# Side-chain swaps in a nanobody designed against 6-carboxytetrahydropterin synthase

The target was 6-carboxytetrahydropterin synthase from *Phytoactinopolyspora mesophila*.

Target sequence: MSIHIDHDHMISRASTHHARRVHGHDWEVSWLPEQQLTRNKAITAMTLAEIVATKTADGGLHCDDPDWSLIDTLASELGLTGPAAVASLGA

Starting nanobody, numbered sequentially along the chain: QVQLVQSGGGLVQAGGSLRLSCAASVRISSLFAVGWYRQAPGKQRELVADIARFGIIDYADSGKGRFTISRDNAKNTVYLQMNRLKPEDTAVYYCHAEVSSSGDVEAWGQGTQVTVSS

The predicted pose of the binder on its target:
């Protein structure tokens, strides 16, 4: 995993998505626009972005991929289904 | 209940180093964040550094490049190595843990005084 925090930004070498610190302890994530997230939810969102980017680089995320369980779990923490999160990451 | 027991701290001359330790009563890897805050007299408690979920480290600007946070999962202990200490680093340092994802369940260590003399 290559996610790290540099000052007020959370960045990944695998994904072009990012997060930035706003209003005290809140964060905004590039693939969830106009939503203010706790740091824990921003980390979840960035982790999901990195997983999907890695899968895309490795030939795509197929319907029988064992990582769907993890993707569904992380997406649920953001109030999304796994497929909805993946769709949002690709938009 | 998560319990955090701190050790380290004390009086040091400017330019010196200290290492703070914090032992947790639970596995460090089960916490959503664990790290260090500090409070100087008349100031609000502020983040110094923590290790968040998935091992992501967050450093406050005031200690960046001088302070290093680390953990030893086998000992359930988190450390703050403080180098090139300045009088401005004088504060009570608190170990802190986020136990729940919302941050509404948390634990604090007892605090330790760090005093940096010029």
């Amino acid at each position: 995993m290559s996610i790290h925090i540099d000052h007020d930004h959370m960045i990944s070498r695998a994904s072009t998505h990012h997060a930035r610190r706003v209003h005290g302890h809140d964060w905004e994530v590039s693939w969830l626009p106009e939503q203010q997230l706790t740091r824990n939810k921003a980390i979840t969102a960035m982790t999901l972005a990195e997983i999907v980017a890695t899968k895309t680089a490795d030939g795509g995320l197929h319907c029988d991929d064992p990582d769907w369980s993890l993707i569904d779990t992380l997406a649920s923490e953001l109030g999304l289904t796994g497929p909805a999160a993946v769709a949002s990451l690709g938009a | 209940q998560v319990q955090l027991v701190q050790s380290g701290g004390g009086l040091v001359q400017a330019g010196g180093s200290l290492r703070l330790s914090c032992a947790a009563s639970v596995r460090i890897s089960s916490l959503f964040a664990v790290g260090w805050y500090r409070q100087a007299p008349g100031k609000q408690r502020e983040l110094v550094a923590d290790i968040a979920r998935f091992g992501i480290i967050d450093y406050a600007d005031s200690g960046k490049g001088r302070f290093t946070i680390s953990r030893d999962n086998a000992k359930n202990t988190v450390y703050l190595q403080m180098n090139r200490l300045k009088p401005e680093d004088t504060a009570v340092y608190y170990c802190h843990a986020e136990v729940s994802s919302s941050g509404d369940v948390e634990a604090w260590g007892q605090g330790t005084q760090v005093t940096v003399s010029s």

All structures and changes in binding described here were predicted computationally, and none was observed in an experiment.

## 1. Trial of R53→T

With R53→T in the nanobody's CDR2, predicted binding was far weaker than for the starting design, and the swap was dropped. The arginine had formed a hydrogen bond with the target's T44 and a salt bridge with its E77, both in helices. The variant could not be placed reliably on the target. Threonine is short and uncharged, so it probably could not bridge these residues.

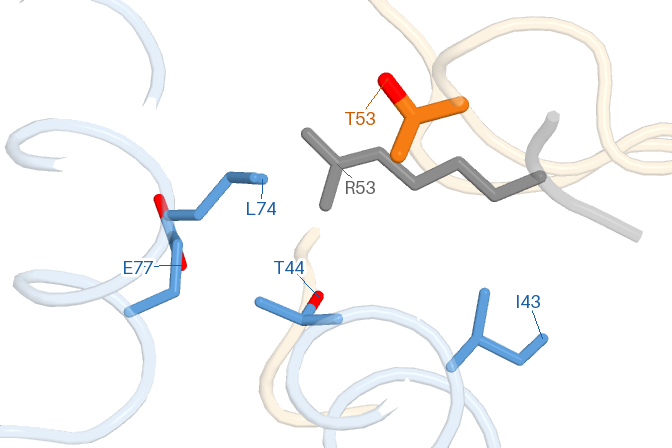
R53→T near target residues I43, T44, L74 and E77, with the old side chain in gray, the new one in orange and the target's residues in blue. Dashes in these pictures mark polar contacts in a single prediction; the discussion ignores those that don't recur across predictions.

## 2. Trial of G55→D

The CDR2 swap G55→D was predicted to be beneficial, and this variant became the best design so far. Neither glycine nor aspartate touched the target consistently, so the contacts did not explain the gain. An effect on the shape or charge of the loop was possible.

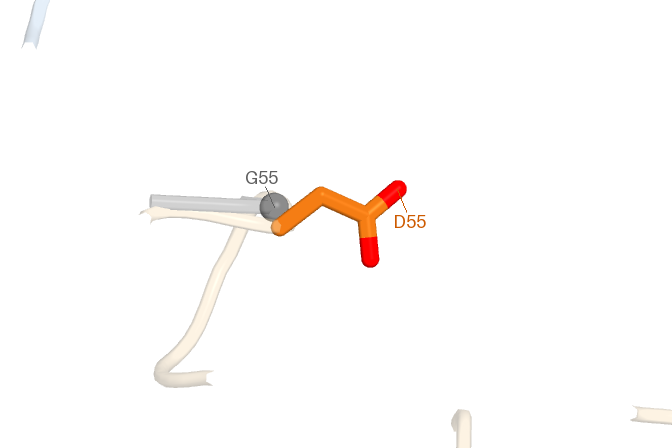
G55→D in the nanobody, with no target residue close enough to be drawn.

## 3. Trial of E98→D

E98→D, in CDR3, was predicted to be neutral and was not kept. Like glutamate, the shorter aspartate formed a hydrogen bond with the target's N40. The nanobody also gained backbone hydrogen bonds, from its S100 to target N40 and from its S101 to target T38, without a net advantage. Either acidic side chain appeared able to serve here.

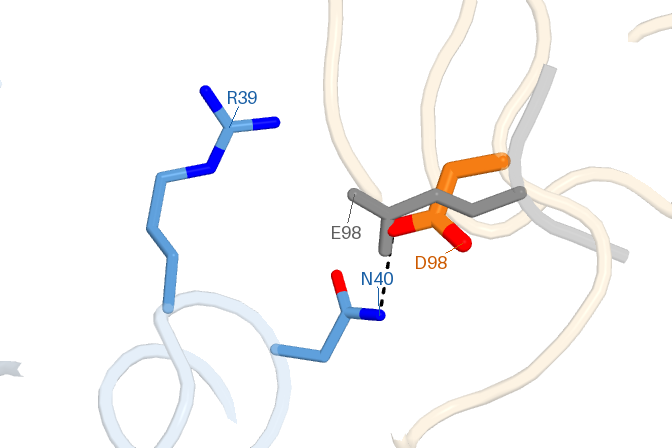
E98→D beside target residues R39 and N40.

## 4. Trial of F32→N + F54→I

The pair F32→N + F54→I was computed to be strongly unfavorable and was discarded. F32 in CDR1 had rested against the target's N40, while F54 in CDR2 had covered its M1, I43 and T47. The variant had no dependable binding position. Losing broad aromatic surfaces was a plausible cause, but the effects of the swaps could not be separated.

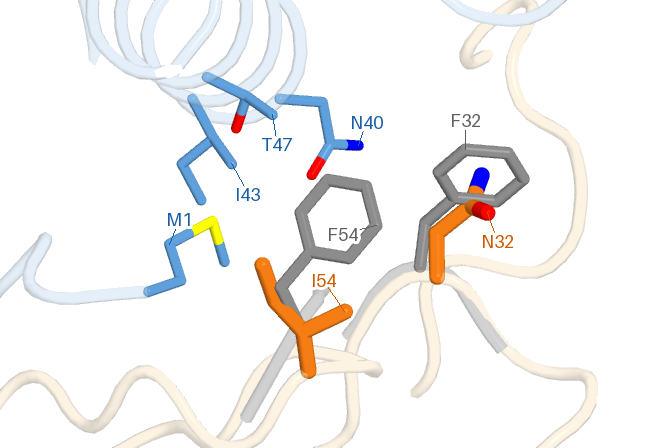
F32→N + F54→I laid onto the earlier design's pose, with target residues M1, N40, I43 and T47.

## 5. Trial of F32→R + I57→E

A variant carrying F32→R + I57→E was predicted to bind far worse and was set aside. The nanobody's F32 had lain against target N40, whereas I57 in CDR2 had only grazed target I5. After both became charged, the model found no convincing complex. Arginine may have been ill suited to a site near the target's positive R39 and K41, although the glutamate could also have been responsible.

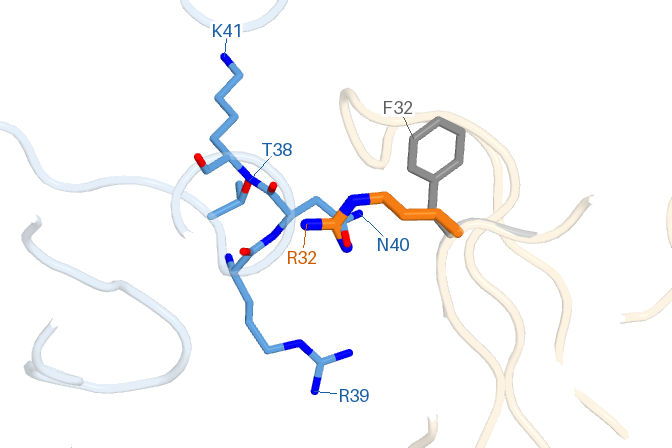
F32→R laid onto the earlier design's pose, with target residues T38, R39, N40 and K41.

## 6. Trial of I56→A + D58→W

I56→A + D58→W, both in CDR2, was predicted to be highly deleterious and was not retained. I56 had nestled against the target's strand residues I3 and I5 and its helical I43. D58 had touched target I5 and formed salt bridges with target R21 and R39. The variant's placement was uncertain. Alanine offers little hydrophobic surface, and tryptophan replaces a negative charge with bulk, so either swap could have disrupted this region.

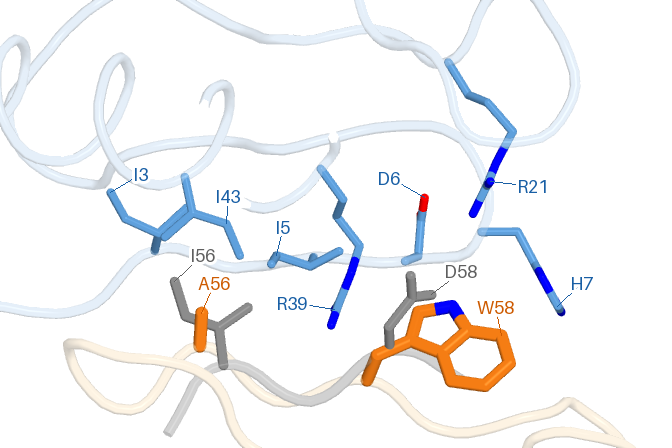
I56→A + D58→W with target residues I3, I5, D6, H7, R21, R39 and I43.

## 7. Trial of E98→N + S101→V

Predicted binding was stronger with E98→N + S101→V in CDR3, and both swaps joined G55→D in the best design so far. The hydrogen bond from the nanobody's position 98 to target N40 faded to a light touch. V101 kept serine's backbone hydrogen bond to that same residue and added close contact with target N40, K41 and E77. Valine's branched side chain may have fitted against their carbon atoms, though neither swap was tested alone.

Contacts shifted elsewhere too. The target's I43 now met the nanobody's F32 instead of its F54 and I56, and the nanobody's D58 lost its salt bridge with target R21.

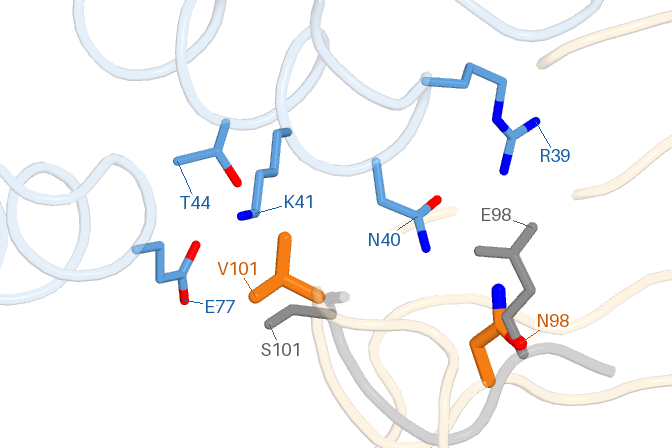
E98→N + S101→V with target residues R39, N40, K41, T44 and E77.

## 8. Trial of S100→T

For S100→T in CDR3, predicted binding was essentially unchanged, so serine stayed. Both residues merely brushed the target's N40, which suggested that the extra methyl group had little to fit against. A new contact between the nanobody's framework residue D61 and target H7 brought no evident benefit.

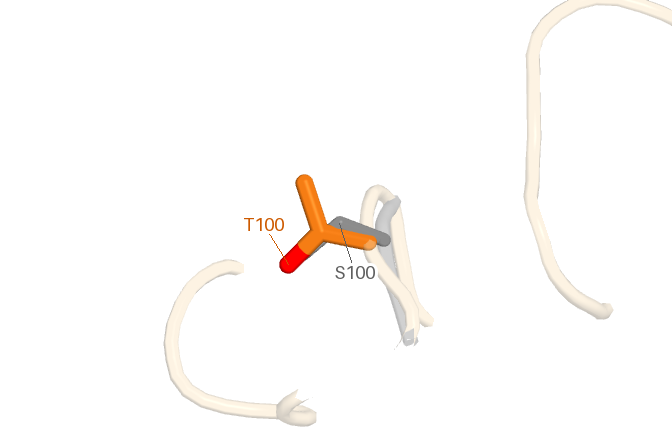
S100→T in the nanobody, with no target residue near enough to appear.

## 9. Trial of V99→I

The CDR3 swap V99→I was computed to be unfavorable and was rejected. Neither side chain made a persistent contact with the target, leaving no direct explanation at the interface. The larger isoleucine may have disturbed the nanobody's own packing and hence the position of the loop.

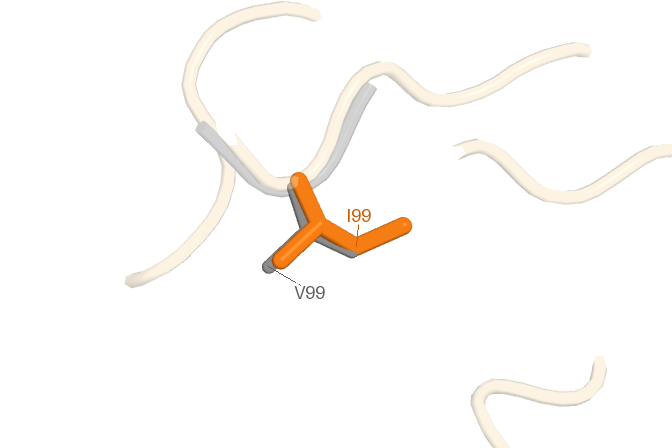
V99→I in the nanobody, with no target residue within drawing range.

## 10. Trial of V34→I + G103→P

With V34→I + G103→P, the nanobody was predicted to bind much worse, and the pair was dropped. V34 in CDR1 had made no lasting contact with the target, and G103 in CDR3 had only skimmed target N40. Such sparse contacts did not explain why the variant lacked a credible binding position. Added bulk within the nanobody, a more restricted backbone, or their combination might have moved the loops.

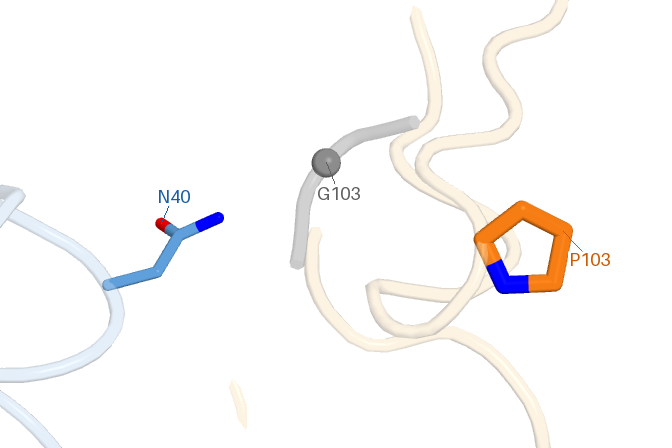
G103→P laid onto the earlier design's pose, beside target residue N40.

## 11. Trial of V99→I + G103→P

V99→I + G103→P, both in CDR3, was predicted to be severely deleterious and was not carried forward. The nanobody's V99 had no regular partner on the target, and its G103 had only a glancing contact with target N40. The modelled complex became unreliable. Since V99→I alone had cost less, proline seemed to add to the penalty in this particular loop sequence.

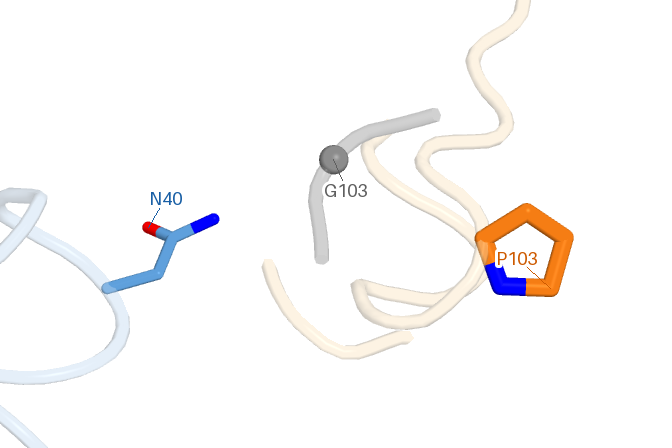
G103→P near target residue N40, with the variant laid onto the earlier design's pose.

## 12. Trial of S102→D + G103→P

The CDR3 pair S102→D + G103→P was computed to be favorable, and both swaps were added to the best design so far. Where serine had made no consistent contact, D102 lightly touched the target's N40. P103 lay against the target's loop residue T38, replacing glycine's faint contact with target N40. The nanobody's N98 also gained a hydrogen bond to target N40.

Proline had appeared in both preceding variants, so its effect evidently depended on the accompanying swap. Aspartate and proline together may have favored a loop shape suited to this surface, but neither could be credited alone.

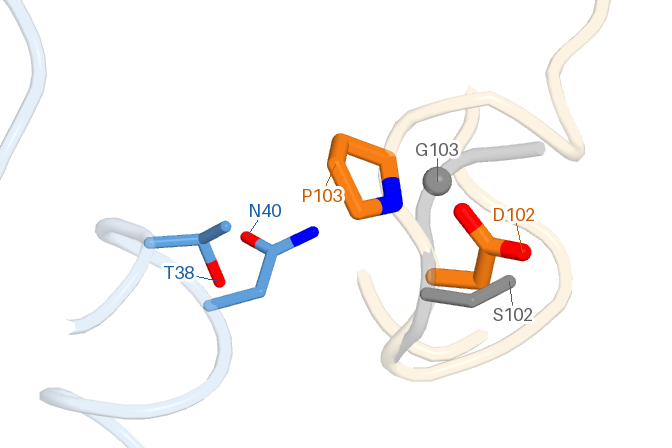
S102→D + G103→P beside target residues T38 and N40.

## 13. Trial of F32→I + F54→Y

Predicted binding was much weaker for F32→I + F54→Y, and the nanobody kept both phenylalanines. At this stage its F32 lay against target N40 and I43, and its F54 against target M1, T47 and L70. No trustworthy arrangement emerged for the variant. Isoleucine lacks a flat ring, while tyrosine brings a hydroxyl into largely nonpolar surroundings, and either change might have spoiled the fit.

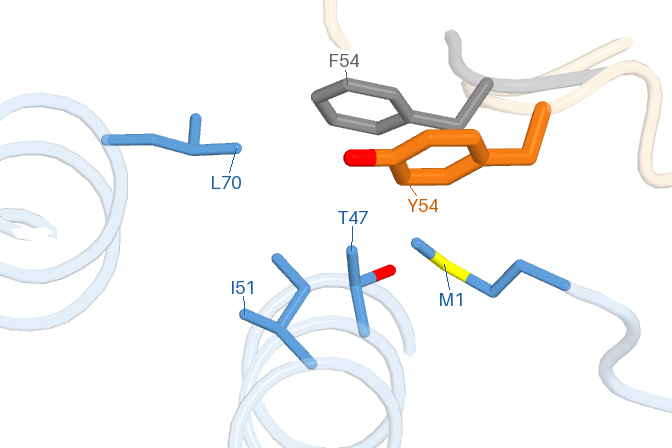
F54→Y with target residues M1, T47, I51 and L70.

## 14. Trial of D50→V + S100→V

D50→V + S100→V was computed to be very unfavorable and was discarded. D50 in CDR2 had formed a salt bridge with the target's R39, whereas S100 in CDR3 had scarcely reached target N40. The model could not settle on a position for the variant. Removing the arginine's charge partner seemed the likelier cause, although the swaps were not separated.

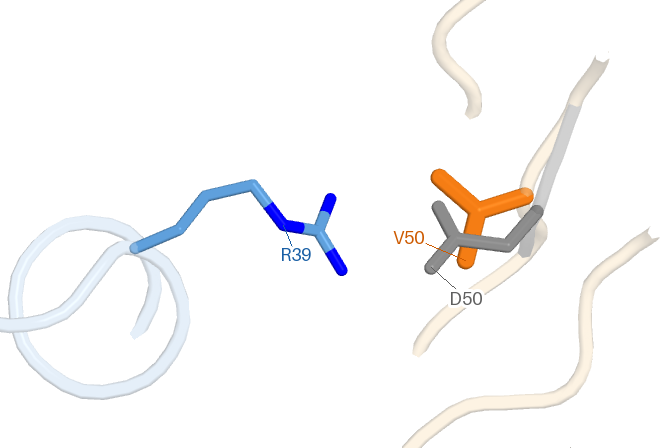
D50→V laid onto the earlier design's pose, beside target residue R39.

## 15. Trial of F32→Q

On its own, F32→Q in CDR1 was predicted to be strongly deleterious, and it was not kept. Phenylalanine had pressed against the target's N40 and I43, but glutamine only grazed target N40 and E77. The nanobody's V101 lost both its backbone hydrogen bond and its packing with target N40, and its I56 lost contact with target M1.

These wider losses suggested that the ring helped seat the other loops. That reading also fitted the paired variants with asparagine, arginine or isoleucine at this position.

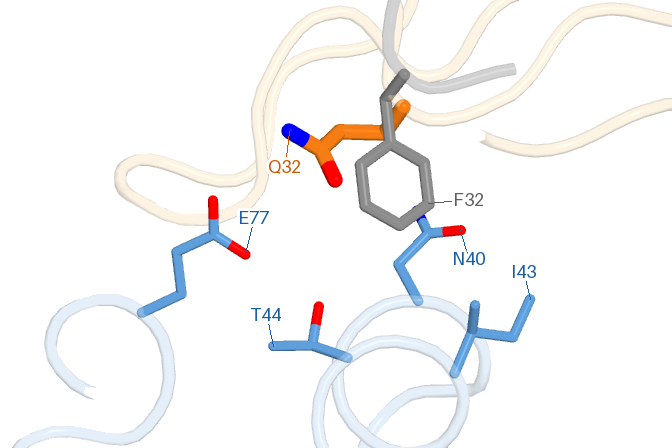
F32→Q with target residues N40, I43, T44 and E77.

## 16. Trial of D50→N + R53→L

The variant with D50→N + R53→L in CDR2 was predicted to bind far worse and was set aside. D50 had paired with the target's R39, and R53 had engaged its T44 and E77. With both positions uncharged, no well-defined complex was obtained. Asparagine preserves aspartate's approximate shape but cannot form a salt bridge, and leucine's side chain makes no polar bonds. The result agreed with the earlier swaps at these positions without showing which loss mattered more.

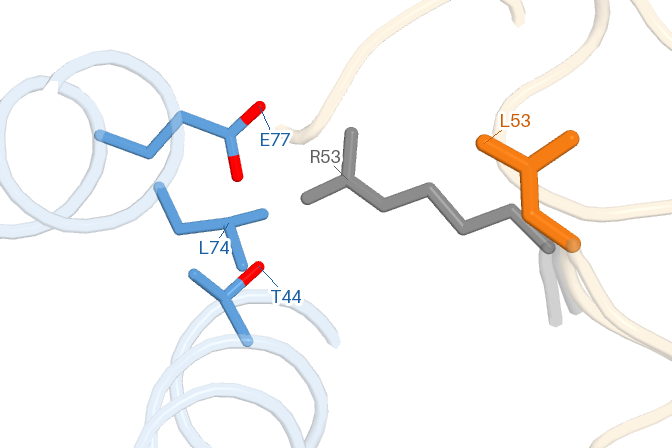
R53→L laid onto the earlier design's pose, with target residues T44, L74 and E77.

## 17. Trial of Y59→I + D102→M

For Y59→I + D102→M, predicted binding was far weaker, and neither swap was adopted. Y59 in CDR2 had made no sustained contact with the target, and D102 in CDR3 had only brushed target N40. The variant could not be positioned with confidence, which those contacts did little to explain. Either residue may have supported the nanobody's own structure.

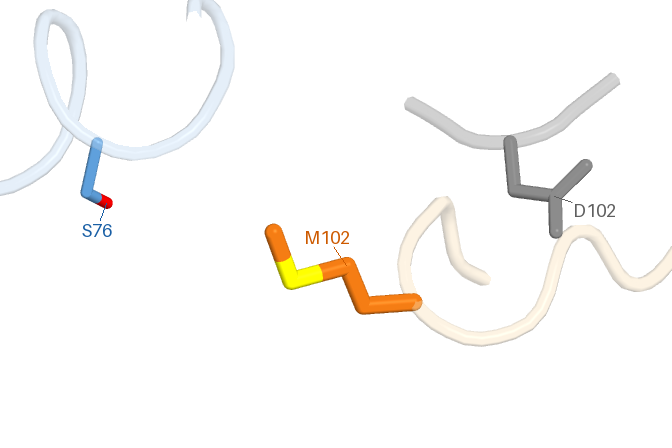
D102→M laid onto the earlier design's pose, near target residue S76.

## The final design and the target's preferences

The best design overall came from trial 12 and carried G55→D + E98→N + S101→V + S102→D + G103→P. It was predicted to bind far better than the starting nanobody, with a confidently modelled interface.

Final sequence: QVQLVQSGGGLVQAGGSLRLSCAASVRISSLFAVGWYRQAPGKQRELVADIARFDIIDYADSGKGRFTISRDNAKNTVYLQMNRLKPEDTAVYYCHANVSVDPDVEAWGQGTQVTVSS

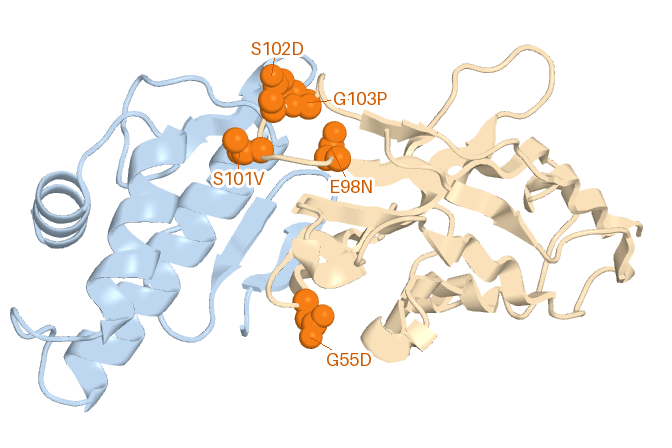
The whole final complex, with the target in pale blue, the nanobody in pale orange and the side chains that differ from the start as orange spheres.

The predictions favored complementary charges in CDR2: acidic side chains at nanobody positions 50 and 58 facing target R39, and arginine at position 53 reaching target T44 and E77. Alongside these, they favored nonpolar contact from the nanobody's F32 to target N40 and I43, its A52 to target I43, its F54 to target M1, T47 and L70, and its I56 to target M1, I3 and I5. The evidence was clearest for F32 and R53, where single swaps caused large predicted losses. The other assignments rested on paired swaps or on contacts alone.

In CDR3, the predictions favored a loop fitted around target N40. The nanobody's N98 supplied a hydrogen bond, its V101 combined a backbone hydrogen bond with a compact nonpolar side chain, and its P103, accompanied by D102, met target T38. Aspartate was also preferred to glycine at position 55 in CDR2, despite having no consistent target contact.

The predictions argued against removing the nanobody's salt-bridging charges, replacing its interface phenylalanines, enlarging V99, or assuming that a swap helpful in one combination would help in another.